Substitutions in a nanobody directed at a YlxR domain-containing protein

The site on this YlxR domain-containing protein, from an unclassified member of the Armatimonadota, posed a problem of mixed chemistry. Aliphatic and aromatic side chains lay among charged and polar groups, largely on loops, so a binder had to cover nonpolar surface without stranding groups that would otherwise bond to water.

Target sequence: MSEPVRRCVVCKTRRPQRELLRLRSHPQGKTLVWGHRGVGRSAYACPETCQAAMMEPARLARALKRPISPDEIPLTI

Starting nanobody (VHH) sequence: QVQLQESGGGLVQAGGSLRLSCAASGSSSTPALMGWYRQAPGKQREFVAISVGDYTLYAGSVKGRFTISRDNAKNTVYLQMNSLEPEDTAVYYCNVLHKNNFYWGQGTQVTVSA

Modelled complex:
């Protein structure tokens, strides 16, 4: 019932968390993980038009409150 | 560079089903994010479904009717479309995120007749 509402880091629209892409920063490692459940500060983005812009390292760094290297972005599995 | 090839589109009556496929080639690694978008005549391209990591997202208009899945060994993403409605008529595009670039396929036409 009480699904969190989050703000897209690109367009700033607020939506239920389950409707957004989630890129999660692990607190201890310098890694980013596409989000399902887990701890860590996260960046969220609308899947419609904001997914490319969320990958910008400077935008992620601001949302995650730490420097982000392009190498951290999980582009393959 | 990654190349994407969609297939499985066609003409189907309302209530019918289609399964779309999109194979990614040109890379030895499996993209983390693969998805489907669609564009109807006179409209902007809209989100349909994304598979990323171990979860999926769906547009509200297709949730419960469409299912995204993937075969990582084949670098292929699928869209099973059930209970099709005329409003689902569109060109369906797959995309992938690979090496900080989004790649798009050429599209496959889906036409749903009343």
């Amino acid at each position: 019932m009480s699904e969190p509402v989050r703000r897209c880091v690109v367009c700033k629209t607020r939506r239920p968390q389950r409707e957004l892409l989630r890129l999660r920063s692990h607190p201890q490692g310098k890694t980013l993980v596409w989000g399902h459940r887990g701890v860590g500060r996260s960046a969220y983005a609308c899947p419609e038009t904001c997914q490319a812009a969320m990958m910008e390292p400077a935008r992620l760094a601001r949302a995650l409150k730490r420097p982000i290297s392009p190498d951290e972005i999980p582009l393959t599995i | 560079q990654v190349q994407l090839q969609e297939s499985g589109g066609g003409l189907v009556q309302a209530g019918g089903s289609l399964r779309l496929s999109c194979a990614a080639s040109g890379s030895s690694s499996t993209p983390a994010l693969m998805g489907w978008y669609r564009q109807a005549p006179g409209k902007q391209r809209e989100f349909v479904a994304i598979s990323v990591g171990d979860y999926t997202l769906y547009a509200g208009s297709v949730k419960g009717r469409f299912t995204i899945s993937r075969d990582n060994a084949k670098n292929t993403v699928y869209l099973q479309m059930n209970s099709l409605e005329p409003e689902d008529t569109a060109v369906y595009y797959c995309n992938v995120l690979h090496k900080n670039n989004f790649y798009w396929g050429q599209g496959t036409q889906v036409t749903v007749s009343a």

All structures were computed, so every effect on binding was a prediction and not a measurement. Residues were numbered sequentially along each chain, without an antibody numbering scheme. Each round was built on and compared with the reference, the best design up to that point, which was initially the starting nanobody.

1. The p.Leu33Pro + p.Tyr55Trp substitutions were predicted to reduce affinity greatly. In the reference, Leu33 of CDR1 lay against target Leu21 and Trp34, while Tyr55 of CDR2 covered target Trp34, Gly35 and His36 and hydrogen-bonded to the backbone of target Arg22. The variant could not be placed reliably. Proline may have distorted CDR1, or tryptophan may have fitted poorly.

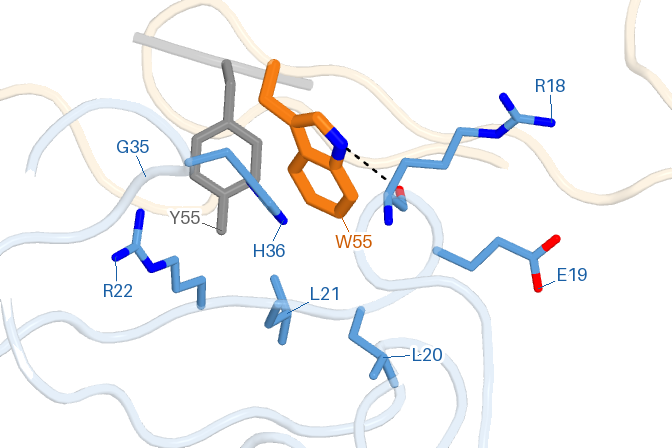
Close-up of p.Tyr55Trp near target Arg22, Gly35 and His36, with the old side chain gray, the new one orange and target residues blue. The close-ups each come from a single predicted structure, whose polar contacts are dashed; a bond that most other predictions lack is treated as absent in the text.

2. Modelling p.Leu57Glu + p.Asn100Phe suggested much poorer binding. Leu57 of CDR2 had rested on target Glu19, Leu20, Leu21 and Pro47, whereas Asn100 of CDR3 had only grazed target Leu75. No dependable complex emerged, but a carboxylate seemed ill suited to a largely nonpolar patch that already held an acid.

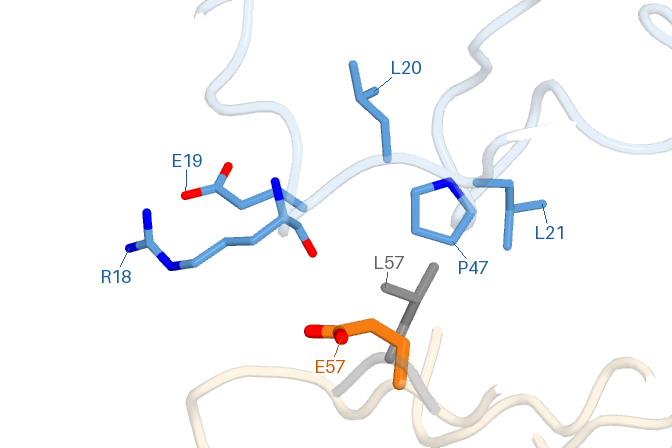
Close-up of p.Leu57Glu with target Glu19, Leu20, Leu21 and Pro47.

3. The p.Ala32Leu + p.Leu33Lys variant was dropped, with far weaker predicted binding. Ala32 of CDR1 had touched target Leu75 and Thr76, sharing a main-chain hydrogen bond with the former. The new arrangement was uncertain; leucine may have crowded this close approach, or lysine may have brought charge against target Leu21 and Trp34.

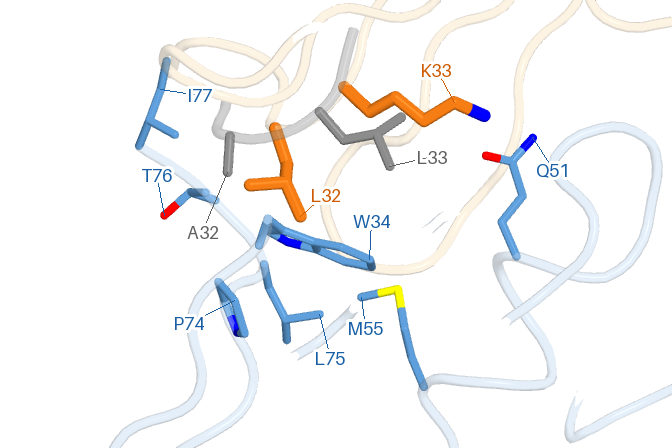
Close-up of p.Ala32Leu + p.Leu33Lys with target Trp34, Leu75 and Thr76.

4. In the models, p.Thr30Ser + p.Phe102Arg appeared detrimental to binding. Thr30 of CDR1 had met target Ile77 through packing and a main-chain hydrogen bond, and Phe102 of CDR3 had covered target Gln51 and Ala52. Both substitutions reduced nonpolar character, a plausible cost, although the variant's contacts could not be established.

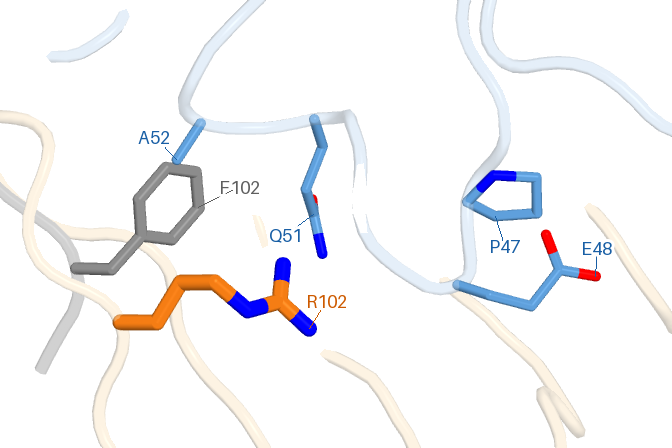
Close-up of p.Phe102Arg with target Gln51 and Ala52.

5. The p.Val52Ile + p.Tyr55Leu substitutions reduced predicted affinity. In CDR2, Ile52 contacted target Trp34 as valine had. Leu55 touched target Leu21 and His36 but gave up tyrosine's contacts with target Trp34 and Gly35 and its hydrogen bond to target Arg22. That unreplaced polar contact, or the added bulk at position 52, may have been responsible.

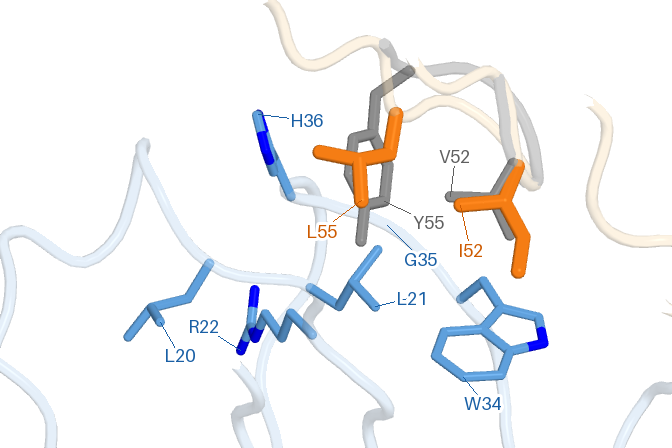
Close-up of p.Val52Ile + p.Tyr55Leu with target Leu21, Arg22, Trp34 and His36.

6. Modelling p.Ile50Val + p.Tyr55Phe suggested poorer binding. Ile50 of CDR2 had leaned on target Leu21 and Pro47, whereas Val50 only brushed the leucine. Phe55 stayed on target Gly35 and His36 but left target Trp34 and, lacking a hydroxyl, lost the hydrogen bond. A new contact between binder Leu33 and target Gln51 apparently did not compensate.

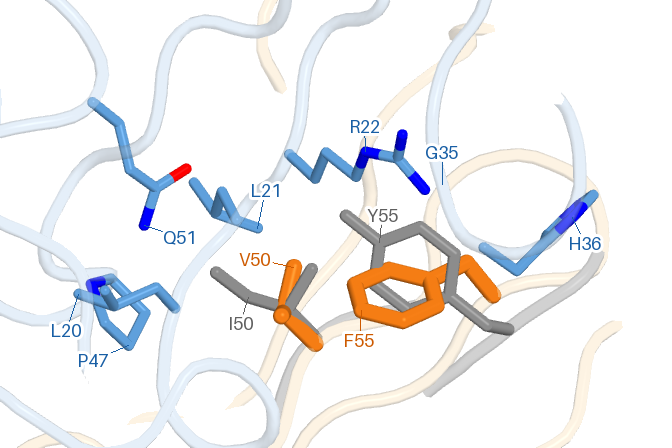
Close-up of p.Ile50Val + p.Tyr55Phe with target Leu21, Arg22, His36 and Pro47.

7. The p.Ser29Pro + p.Leu57Phe variant was predicted to bind worse and was discarded. Pro29 of CDR1 still touched target Thr76, and Phe57 retained leucine's partners. However, binder Ile50 lost contact with target Leu21 and Pro47, and the binder's framework Tyr37 lost its hydrogen bond to that proline's backbone. The larger ring may have displaced its neighbours, although an effect of Pro29 could not be excluded.

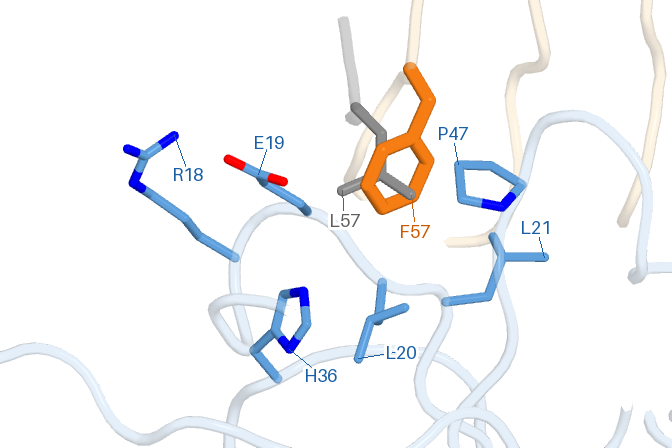
Close-up of p.Leu57Phe with target Glu19, Leu20, Leu21 and Pro47.

8. By computation, p.Leu57Ser + p.Phe102Tyr appeared highly detrimental to binding. No convincing bound arrangement was found. Serine was probably too small and polar to replace leucine against target Leu20, Leu21 and Pro47, while the tyrosine hydroxyl may have been unwelcome near target Gln51 and Ala52.

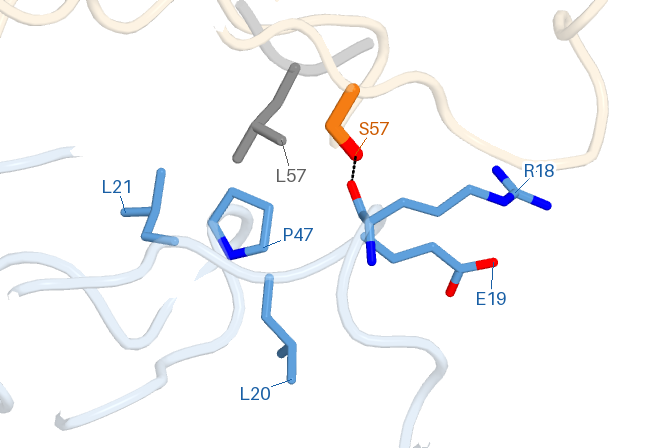
Close-up of p.Leu57Ser with target Leu20, Leu21 and Pro47.

9. The p.Thr30Ile + p.Gly53Val substitutions enhanced predicted affinity, and the variant became the reference. Ile30 preserved the main-chain hydrogen bond and packing with target Ile77. Val53 of CDR2 settled against target Trp34, which glycine had scarcely reached, although binder Ile50 lost contact with target Pro47. Additional nonpolar burial at either substituted position could have supplied the gain.

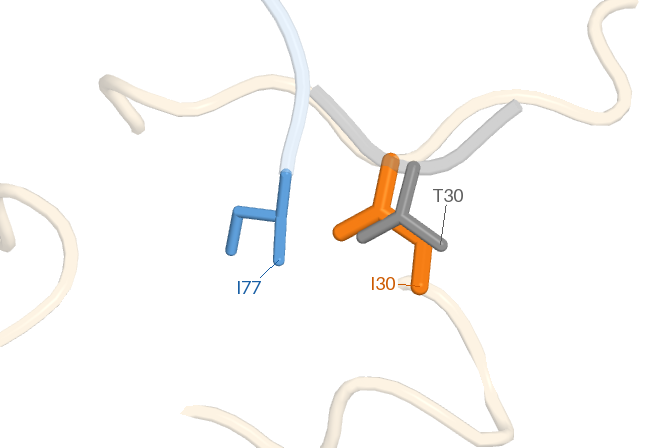
Close-up of p.Thr30Ile with target Ile77.

10. Modelling p.Ile30Val + p.Asn101Lys suggested essentially unchanged binding, and the reference was retained. Val30 engaged target Ile77 as isoleucine had, so either branched aliphatic residue seemed adequate. Position 101 of CDR3 made no persistent target contact before or after.

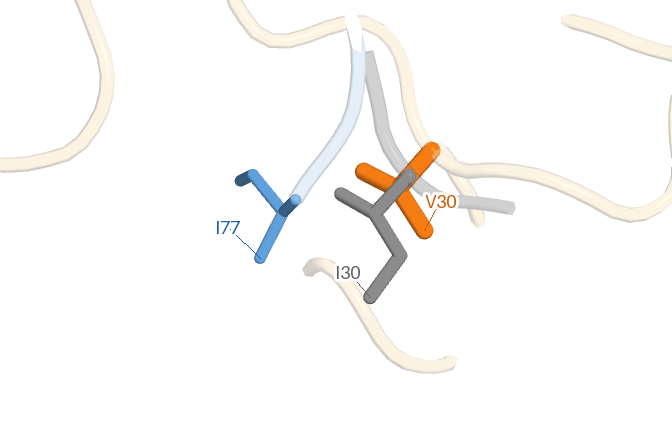
Close-up of p.Ile30Val with target Ile77.

11. The p.Leu57Thr + p.Phe102Glu variant was dropped, being predicted to bind far worse. Its placement was unresolved. Threonine offered less nonpolar surface to target Leu21 and Pro47, and glutamate put a charge where a ring had covered target Gln51 and Ala52; either could have weakened the interface.

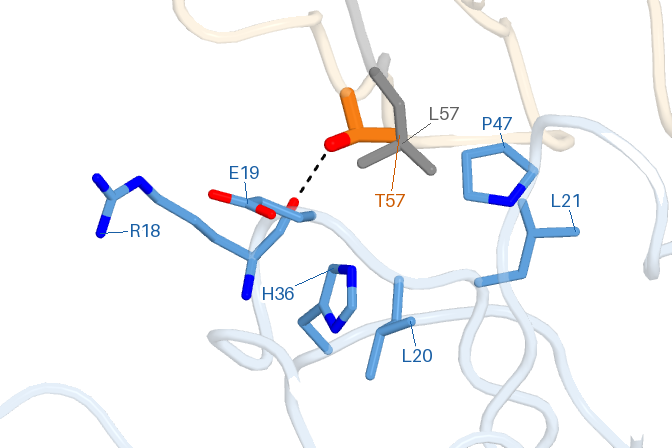
Close-up of p.Leu57Thr with target Leu20, Leu21 and Pro47.

12. In the models, p.Ile50Val + p.Leu57Phe appeared highly beneficial to binding, and both substitutions entered the reference. Phe57 occupied leucine's place on target Glu19, Leu20, Leu21 and Pro47. Val50 left target Leu21 and only skimmed target Pro47 and Gln51, and binder Tyr37 again lost its hydrogen bond. Each substitution had belonged to a losing pair (rounds 6 and 7), which suggested that the smaller valine made room for the ring. Those rounds differed at other positions too, so this coupling remained an inference.

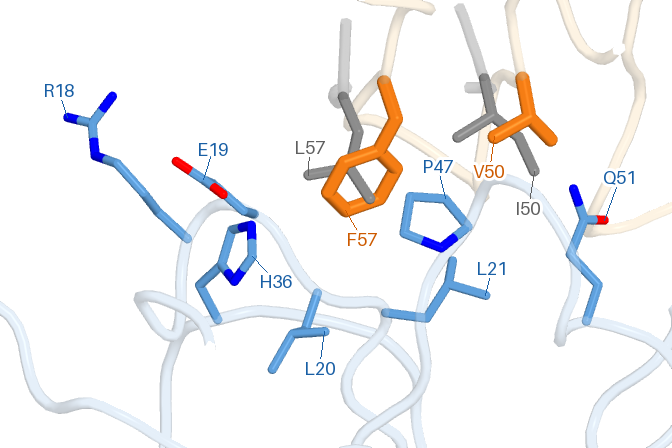
Close-up of p.Ile50Val + p.Leu57Phe with target Glu19, Leu21, Pro47 and Gln51.

13. The p.Leu33Ile + p.Val52Ile substitutions sharply reduced predicted affinity. Ile33 kept leucine's contact with target Trp34 but lost that with target Gln51, while position 52 remained on target Leu21 and Trp34. So modest a change in contacts did not explain the size of the loss, though side-chain shape around the tryptophan may have mattered.

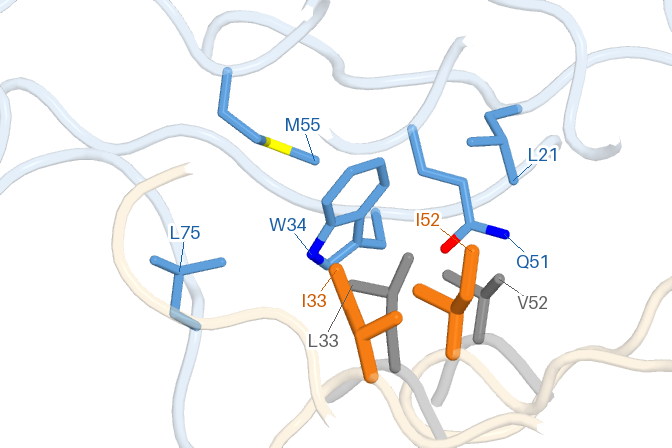
Close-up of p.Leu33Ile + p.Val52Ile with target Leu21, Trp34 and Gln51.

14. Modelling p.Ala32Leu + p.Phe57Tyr suggested much poorer binding. As in round 3, a design bearing Leu32 gave no trustworthy complex, consistent with crowding at target Leu75 and Thr76. Burying a tyrosine hydroxyl near target Leu21 and Pro47 could also have been costly.

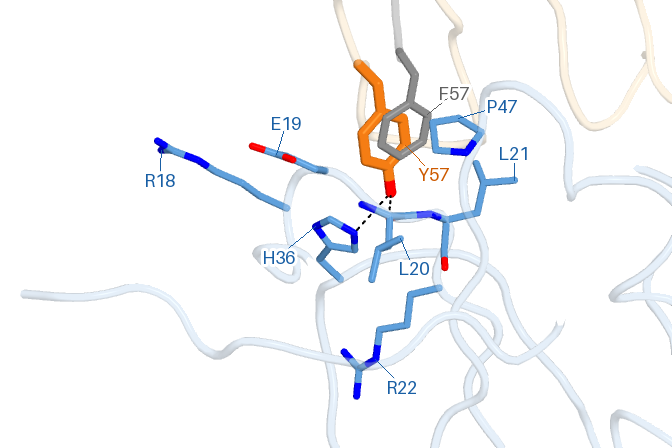
Close-up of p.Phe57Tyr with target Glu19, Leu20, Leu21 and Pro47.

15. The p.Val50Ile + p.Val52Ile variant was rejected, with far weaker computed binding. Position 50 still grazed target Pro47 and Gln51, and position 52 still lay on target Leu21 and Trp34, so the contacts offered no explanation. Crowding was possible, given that Ile50 had fared poorly alongside Phe57 before and every variant containing Ile52 had lost ground.

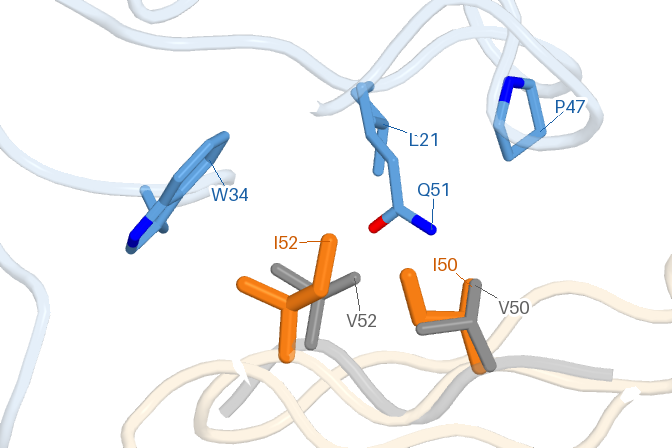
Close-up of p.Val50Ile + p.Val52Ile with target Leu21, Trp34, Pro47 and Gln51.

16. By computation, p.Tyr55Glu + p.Lys99Arg appeared beneficial to binding, and the variant became the reference. Glu55 gave up tyrosine's contacts with target Arg22 and Trp34 but stayed on target Gly35 and His36, hydrogen-bonding to both the backbone and the side chain of the histidine. Binder Asp54 gained a salt bridge with target Arg37, while binder Val52 left target Leu21. Arg99 of CDR3, like lysine, hardly reached target Leu75. The new polar contacts were therefore the likelier source of the gain, although neither substitution was tested alone.

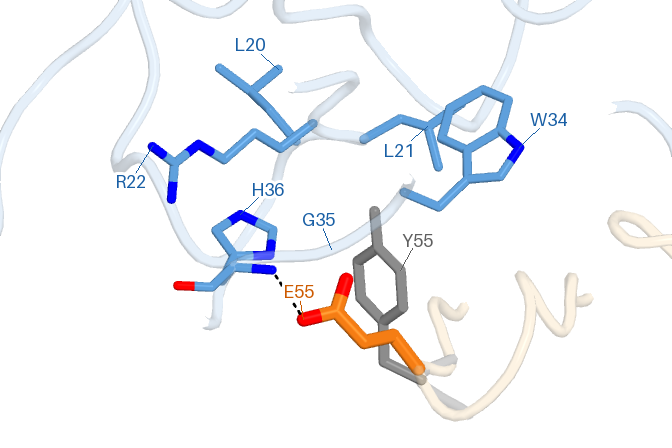
Close-up of p.Tyr55Glu with target Arg22, Trp34, Gly35 and His36.

The best design overall carried p.Thr30Ile + p.Ile50Val + p.Gly53Val + p.Tyr55Glu + p.Leu57Phe + p.Lys99Arg. Its interface was modelled with confidence, and it was predicted to bind far better than the starting nanobody.

Final sequence: QVQLQESGGGLVQAGGSLRLSCAASGSSSIPALMGWYRQAPGKQREFVAVSVVDETFYAGSVKGRFTISRDNAKNTVYLQMNSLEPEDTAVYYCNVLHRNNFYWGQGTQVTVSA

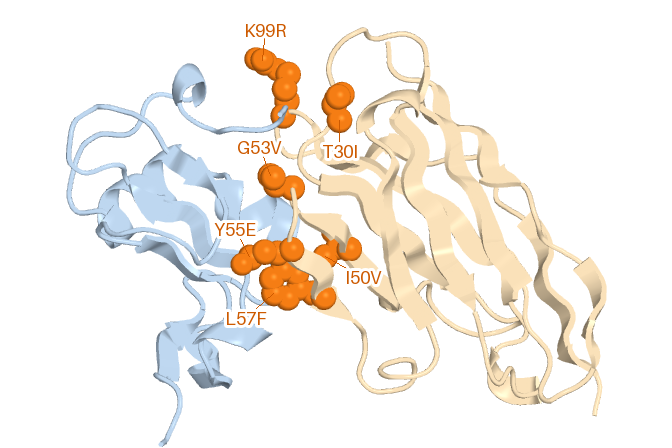
The whole final complex, with the target pale blue, the binder pale orange and side chains that differ from the start shown as orange spheres.

Because substitutions always came in pairs, preferences at single positions were inferred. The predictions favored a closely fitted nonpolar core, with binder Phe57 on target Glu19, Leu20, Leu21 and Pro47, accompanied by the small Val50, and binder Leu33, Val52 and Val53 around target Trp34. In CDR1 they favored main-chain pairing with target Leu75 and Ile77, using alanine at position 32 and isoleucine or valine at 30. At the polar edge, the binder's acidic Asp54 and Glu55 suited target Arg37 and His36, while in CDR3 the nonpolar Leu97 and Phe102 covered the target helix around Gln51.

The predictions disfavored designs with polar or charged residues at binder positions 57 or 102, extra bulk at 32 or 52, proline, lysine or isoleucine at 33, purely nonpolar side chains at 55, or isoleucine at 50 combined with Phe57.